The starting design is a 71-residue, three-helix minibinder modelled against a putative phosphoenolpyruvate synthase regulatory protein from Thiocapsa roseopersicina. All structures here are computed, and the binding outcomes are derived from them rather than measured.

Target sequence: MNRTVFFVSESTGITAETLGHSLLSQFDTIDFEQVYMPYINTDLRAKALTQRMQEAADRDGVRPIVFATMLNNEIREILESGNCYYVELFEGFVEPLSRELGVPPSRKSGRSHAITKPSYYTKRIEAINFAMANDDGIRPDNFHRADVVLIGVSRSGKTPTCLYLAMHYGLRSANYPVTEEDFERGDVPQLVWDCRHKLFALTIDPQRLQLIREERRPGSSYASLARCQDDIRMAAQIYKRLQIPVLNTTSQSIEEISSHIIKALRGSGEH

Starting design: DDDDDDFDFFDNEEFREMLLRTIREIKKFIEELFFLKENIDDEEEKQIIEEEINIRLKVLVKLIKLYYNGQ

Backbone model:
């Protein structure tokens, strides 16, 4: 059964989303369609949202839940008049905390605030954009901002693994393709060494690599088995020098590879 | 190179389904932002929403290209 949940705010919605999401996590057997409605700070926008509530109720066969942080009582009354189960988070959390701290909450609507934690969707978009912007080592000076960096030869699965980590886990991922210069030197640039603690190598059996390269460039020397064997061997020497984890993509799915990376990242922080 | 080996992994059905779901979710969020923008009078707030839309549109276009290049 689908049920719609609106996260509604006069501003960015981070508070409503954070608290509401925590409450919804107690009901993990229900499939919630989550809708983010920031900047609901006029009567017109509130009335338009009540139309959205009715559409959701008609589609789902049950009224939507609304988690809101509304400071304006007129707007709140409009929202409460809609076909929804309304949950006001401000009075339950923000106002009591403001009294305890002796500091008023920010009540200005429509203003950006310098300290607003990004939503799950904002973090996920940032991670995806980061992965694409830092593909193929174009920006190695951004590796320090990455949560994880993947190294490997061409056709070893770096880019889709980075995208999977971003899309599924919200991690900022970058990749570094081993270059011919790296092979000739038997080493990688200092910027790669600097991120060694979050660096993972992807490798692949040479026969599998050959099949992938041949599909893209039939008959090329690049796709020869001898070239694939040489590339994998030279890369392995670099990975041994770096003393980093190596994951073989030949018979493991992107999901399995990503799970191993996540476990390794969490494990490195335990001890 | 524009023929990155990572495109070959788009034959993975679960990855393609995750990519498509991500595309749909971003598209829906952009639609919600457009809805909100149409109901904003304040030009500064409208500009903030427009920037959020643009960031997501750029990602959306790239993901759509990735999805169809894997067919």
């Amino acid at each position: 059964m689908n049920r719609t949940v609106f996260f509604v705010s006069e501003s960015t919605g981070i508070t409503a989303e954070t608290l509401g999401h925590s409450l919804l996590s107690q009901f993990d057997t229900i499939d919630f369609e989550q809708v983010y409605m920031p900047y609901i700070n006029t009567d017109l926008r509130a009335k338009a949202l009540t139309q959205r509530m009715q559409e959701a109720a008609d589609r789902d066969g049950v009224r939507p839940i609304v988690f809101a942080t509304m400071l304006n009582n007129e707007i709140r009354e409009i929202l409460e008049s809609g076909n929804c189960y309304y949950v006001e988070l401000f009075e339950g959390f923000v106002e009591p905390l403001s009294r305890e701290l002796g500091v008023p909450p920010s009540r200005k609507s429509g203003r950006s605030h310098a300290i607003t934690k990004p939503s799950y969707y904002t973090k996920r978009i940032e991670a995806i954009n980061f992965a694409m912007a830092n593909d193929d080592g174009i920006r190695p000076d951004n590796f320090h901002r990455a949560d994880v960096v993947l190294i490997g030869v061409s056709r070893s699965g770096k880019t889709p693994t980075c995208l999977y980590l971003a899309m599924h886990y919200g991690l900022r991922s970058a990749n570094y393709p081993v270059t011919e210069e790296d092979f000739e030197r038997g080493d990688v640039p200092q910027l790669v060494w600097d991120c060694r603690h979050k660096l993972f190598a992807l490798t692949i059996d040479p026969q599998r690599l050959q099949l992938i390269r041949e599909e893209r460039r039939p008959g090329s020397s690049y796709a020869s088995l001898a070239r694939c064997q040489d590339d994998i061997r030279m890369a392995a020497q670099i990975y041994k020098r770096l003393q980093i984890p190596v994951l073989n993509t030949t018979s493991q799915s992107i999901e399995e590879i990503s799970s191993h990376i996540i476990k390794a990242l969490r494990g490195s922080g335990e001890h | 190179d524009d023929d990155d080996d990572d495109f070959d992994f788009f034959d993975n059905e679960e990855f393609r389904e995750m990519l498509l779901r991500t595309i749909r979710e971003i598209k829906k969020f952009i639609e919600e932002l457009f809805f909100l923008k149409e109901n904003i009078d304040d030009e500064e707030e409208k500009q903030i929403i427009e920037e959020e839309i643009n960031i997501r549109l750029k990602v959306l276009v790239k993901l759509i290209k990735l999805y169809y290049n894997g067919q």

The binder's acidic first helix lies along the target's R155 to P160 stretch. Its second helix covers target Y164 and M167, passes R124 and reaches on toward Y36 to P38, while its third rests against target I125, I128 and M132.

The first trial is F9L/E14W/E45D. Binder F9 packs against target R155, S156, G157 and P160, binder E14 sits near the like-charged target E255, and binder E45 forms a salt bridge with target R45. Predicted binding suffers, and the starting design remains the incumbent. The variant has no reliable pose. Losing the aromatic ring or shortening the acid could be responsible, as could the bulky tryptophan.

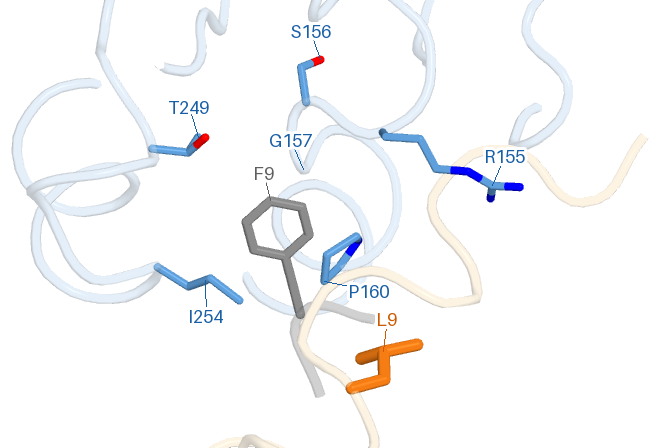
F9L beside target R155, S156, G157 and P160, with the old side chain gray, the new one orange and target residues blue. The close-ups each come from a single predicted structure, whose polar contacts are dashed; the discussion ignores those that don't recur across predictions.

L19S alters a second-helix leucine that packs against target M167. The model suggests that this edit hinders recognition of the target, and it is dropped. No dependable pose emerges. Since the edit stands alone, the position probably needs more nonpolar bulk than serine offers, whether to cover the methionine or to support the binder's fold.

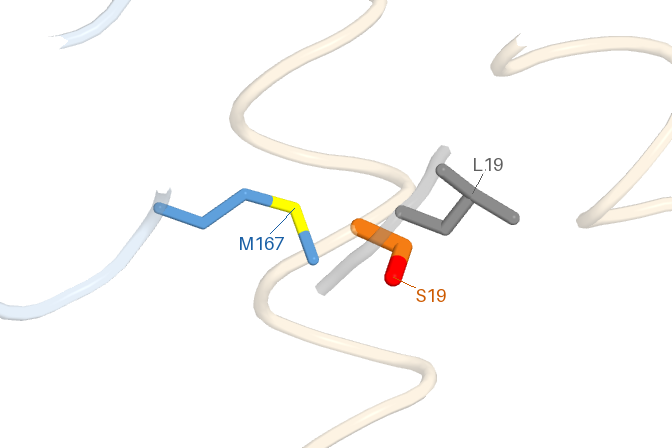
L19S beside target M167.

T22Q replaces a threonine that hydrogen-bonds to target R124 and packs against both R124 and M167. In the prediction it appears detrimental to binding, so T22 stays. The variant cannot be placed with confidence. Glutamine can also form hydrogen bonds, but it may be too long for a space that suits compact threonine.

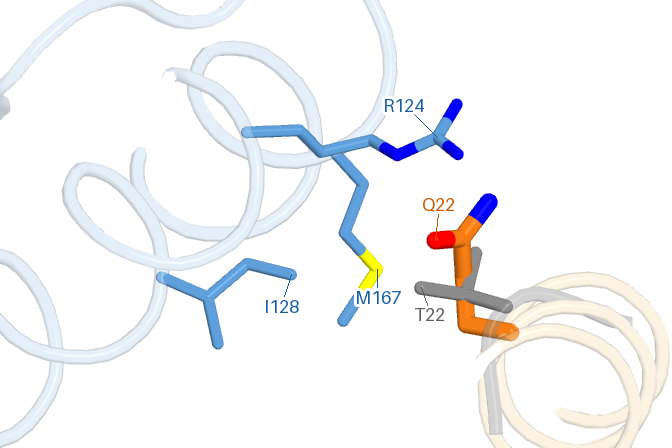
T22Q among target R124, I128 and M167.

In D1E/F35Q/R56E, binder D1 only grazes target D136, binder F35 packs on target M37, and binder R56 hydrogen-bonds to target T122 while lying against I125. Given these edits, the variant is expected to fall short of the incumbent and is discarded. Its pose is uncertain. Removing a nonpolar contact and reversing a charge are both plausible costs, but they cannot be separated.

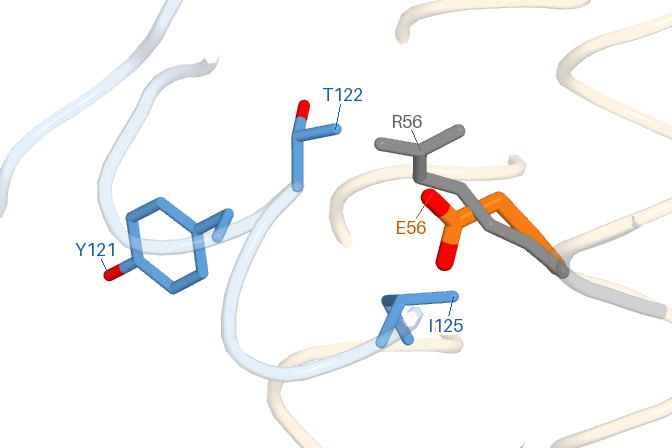
R56E near target Y121, T122 and I125, with the variant laid onto the earlier design's pose.

F29E changes a second-helix phenylalanine that rests on target Y36. The prediction is for enhanced binding, and the variant becomes the incumbent. The binder shifts, with E29 packing on target Y121 and forming a salt bridge with R124. Binder K27 and E31 also reach target F93, and binder F34 reaches target F90. Glutamate probably favors this placement because its methylenes can lie against a ring while its charge meets an arginine.

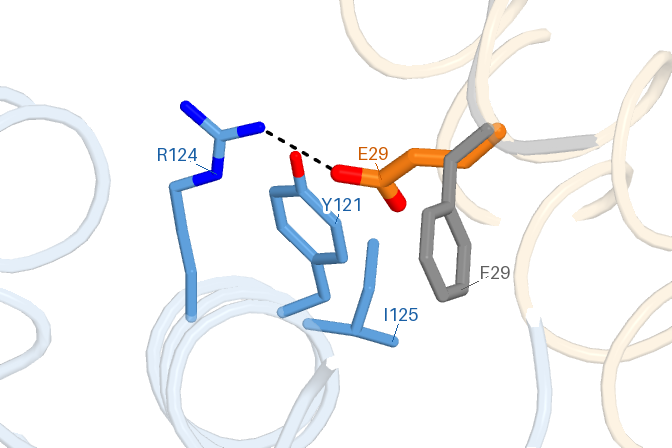
F29E near target Y121, R124 and I125, with the old binder laid onto the new pose.

The next trial is D3S/I49L/I55L. Binder D3 brushes target R155, while in the third helix I49 packs on target I115 and I55 lightly touches target I125 and N129. Predicted affinity rises above the incumbent's, and all three edits are carried forward. Binder S3 only skims target D136, binder L49 keeps the I115 contact, and binder L55 now packs on target I125. As the pose moves, binder E52 and R56 hydrogen-bond to target T122 and the Y121 backbone, respectively, although the contacts of binder E31 and F34 lapse. A better-seated third helix may explain the gain, but no single edit can be credited.

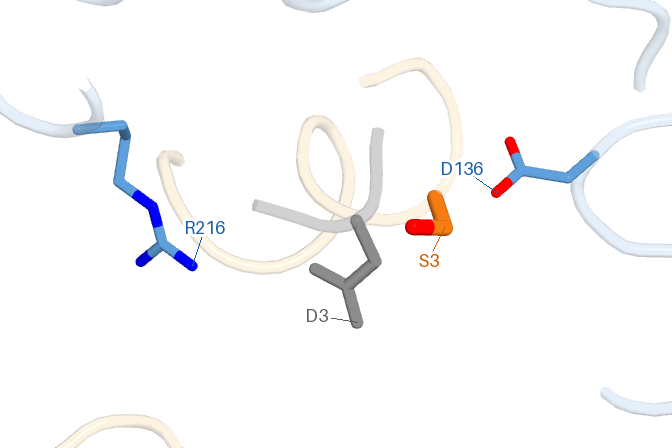
D3S near target D136 and R216.

E31V concerns a second-helix glutamate that now has no stable partner on the target. Modelled binding is essentially unaffected, so the incumbent stands. Binder V31 packs on target L97 and S98, but the accompanying shift costs the hydrogen bonds just gained by binder E52 and R56. The new contacts may simply offset the lost ones.

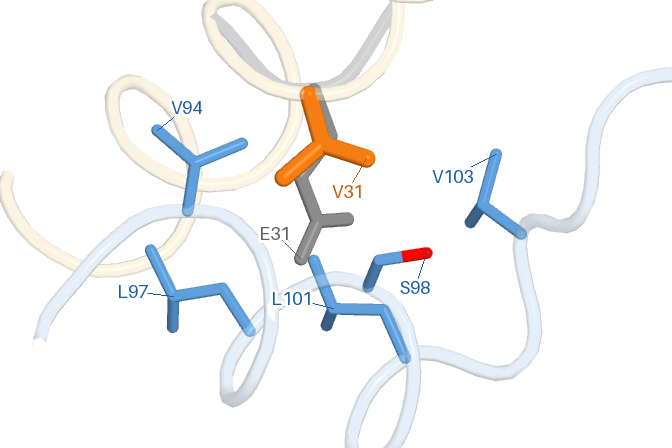
E31V near target V94, L97 and S98, with the old binder laid onto the new pose.

In D8Q/F15L/K58Q, binder D8 forms salt bridges with target R155 and R216, binder F15 packs on target P160, L163 and I254, and binder K58 grazes target N129. The model suggests that the combination weakens recognition, and it is set aside. Neither glutamine finds a lasting contact, and binder L15 only brushes target P160, M167 and I254. The hydrogen bonds from binder E52 and R56 also go. Leucine probably underfills the nonpolar patch, though the lost salt bridges may matter as much.

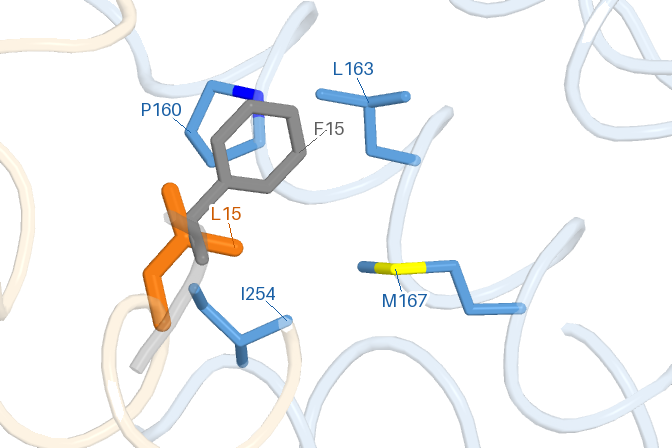
F15L among target P160, L163, M167 and I254.

D6L/L57I/L63D edits both ends of the binder. Its D6 packs on target T159, its L57 makes no consistent target contact, and its L63 packs on target I128 and M132. The set appears strongly detrimental to predicted binding and is rejected. No credible pose remains. Placing a carboxylate against two nonpolar side chains is a likely cost, although L63D is not tested alone.

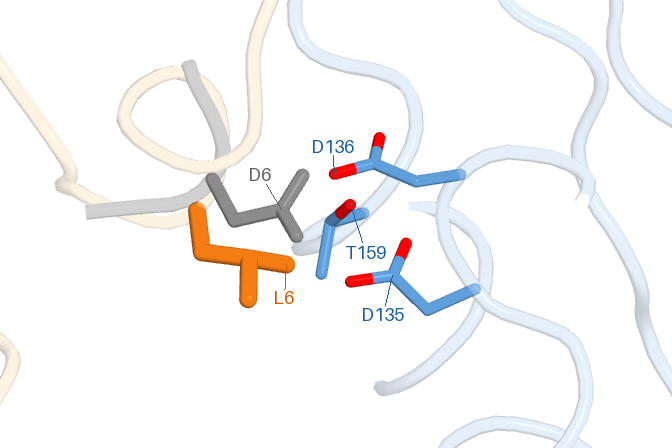
D6L near target D135, D136 and T159, with the variant laid onto the earlier design's pose.

M18L/L19M/F35I lies wholly in the second helix. Binder M18 packs on target Y164 and M167, binder L19 now barely reaches M167, and binder F35 has no regular partner. With these edits, the variant is expected to surpass the incumbent, and it takes its place. Binder L18 keeps both contacts, binder M19 packs on target M167, and binder I35 meets target V94 and P105. In the shifted pose, binder F15 trades target L163 and I254 for Y164. Fuller nonpolar packing is a plausible reason, and methionine's reach at position 19 would fit with serine's poor showing there.

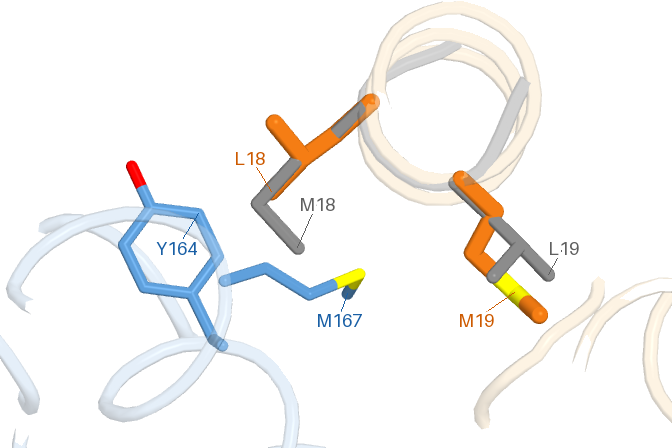
M18L and L19M beside target Y164 and M167, with the old binder laid onto the new pose.

In D8K/E14P/R56N, binder D8 by now only skims target I212, binder E14 still lies near target E255, and binder R56 packs on target I125. The computed verdict is enhanced binding, and all three edits are kept. Binder K8 forms a salt bridge with target E215, binder P14 lightly touches target E255, and binder N56 hydrogen-bonds to target Y121. The first helix resettles, with binder D6 replacing D5 as the partner of target R155 and binder F7 packing on target P160 and L163. Better charge matching may contribute. However, the earlier variant containing E14W also removed that acid and fared worse, so relief of repulsion is no guarantee.

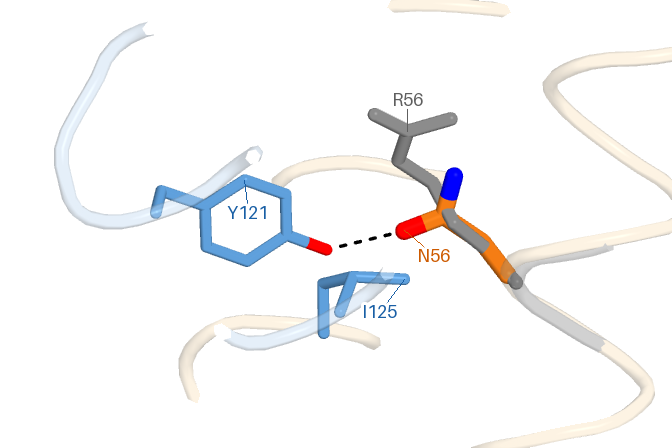
R56N near target Y121 and I125, with the old binder laid onto the new pose.

D11M changes an aspartate in the loop after the first helix, which has no steady contact with the target. The variant's predicted affinity exceeds the incumbent's, and it is adopted. Binder M11 has no steady contact either, but the pose adjusts and binder S3 gains a hydrogen bond to target D135. Local contacts do not explain the result; an indirect effect on the loop is possible.

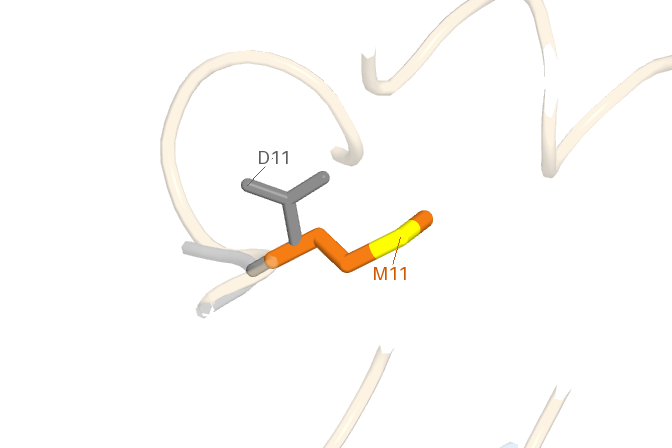
D11M, with the old binder laid onto the new pose and no target residue close enough to draw.

D1S/E32L/L36M alters three binder residues, one at the N-terminus and two in the second helix, none of which engages the target consistently. Predicted binding is about the same, and the incumbent is retained. Binder S1 and L32 remain unengaged, while binder M36 packs on target I115. This peripheral contact seems to add little.

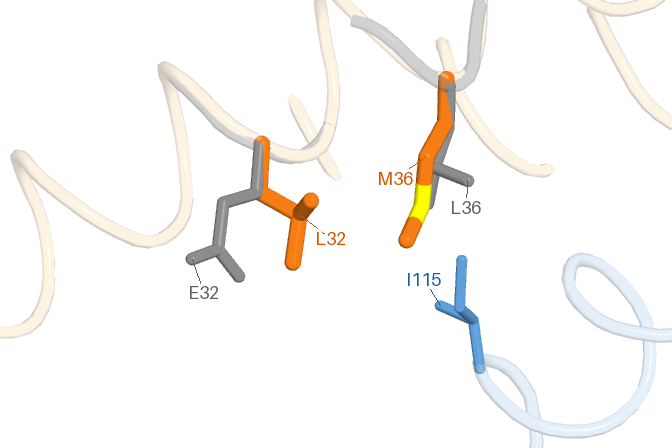
L36M and E32L with target I115, the old binder laid onto the new pose.

In K8I/E29S/E52M, binder K8 holds its salt bridge with target E215, binder E29 packs on target Y121, and binder E52 no longer has a steady partner. The model suggests that these edits greatly hinder recognition, and they are not kept. Binder I8 makes no stable contact, and binder S29 only grazes target I14, T15 and Y121. The pose shifts, bringing binder M52 against target L19 and binder E32 against target T15, while binder K58 loses its hydrogen bond to target N129. The new contacts probably fail to compensate for those lost, though the blame cannot be apportioned.

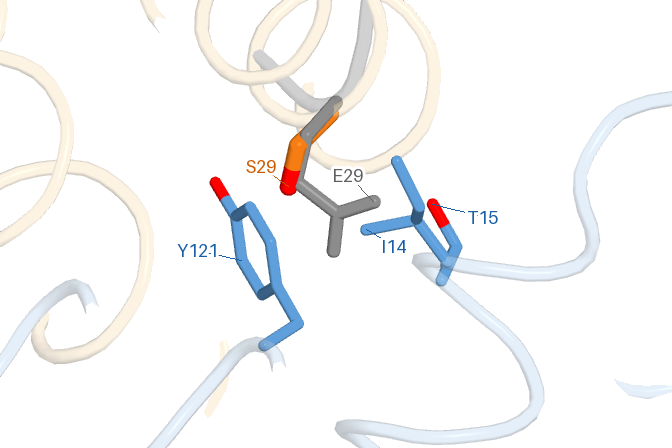
E29S near target I14, T15 and Y121, with the old binder laid onto the new pose.

The best design overall is therefore the one reached with D11M, carrying D3S/D8K/D11M/E14P/M18L/L19M/F29E/F35I/I49L/I55L/R56N. Its interface is confidently modelled, and it is predicted to bind far better than the starting design.

Final design: DDSDDDFKFFMNEPFRELMLRTIREIKKEIEELFILKENIDDEEEKQILEEEINLNLKVLVKLIKLYYNGQ

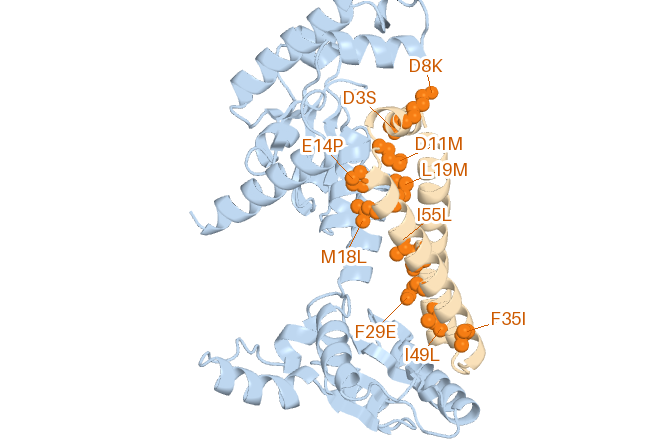
The whole final complex, with the target pale blue, the binder pale orange and side chains that differ from the start as orange spheres.

The predictions favor a binder that covers this target's nonpolar surface and matches the charges around it. In the final model, binder F7, F10 and F15 surround target P160, with F10 also reaching I204, I212 and I254, and binder F9 lies on target I212. Binder L18 and M19 cover target M167, while binder I26, L55, V59 and L63 line the target's I125 and I128 patch.

Around this core, the favored design has acids at binder positions 2, 5, 6 and 25 facing target R216, R155 and R124, and lysine at 8 facing target E215. Compact polar residues at binder positions 3, 22 and 56 hydrogen-bond to target D135, R124 and Y121, respectively, and glutamate at 29 lies against Y121.

The clearest things to avoid, each tested alone, are serine at binder position 19, glutamine at 22 and phenylalanine in place of glutamate at 29. Combined edits also caution, less certainly, against shrinking binder F9, F15 or E29, making position 8 neutral, or putting an acid at 56 or 63. Extra nonpolar contacts from binder positions 31 and 36 bring no predicted benefit.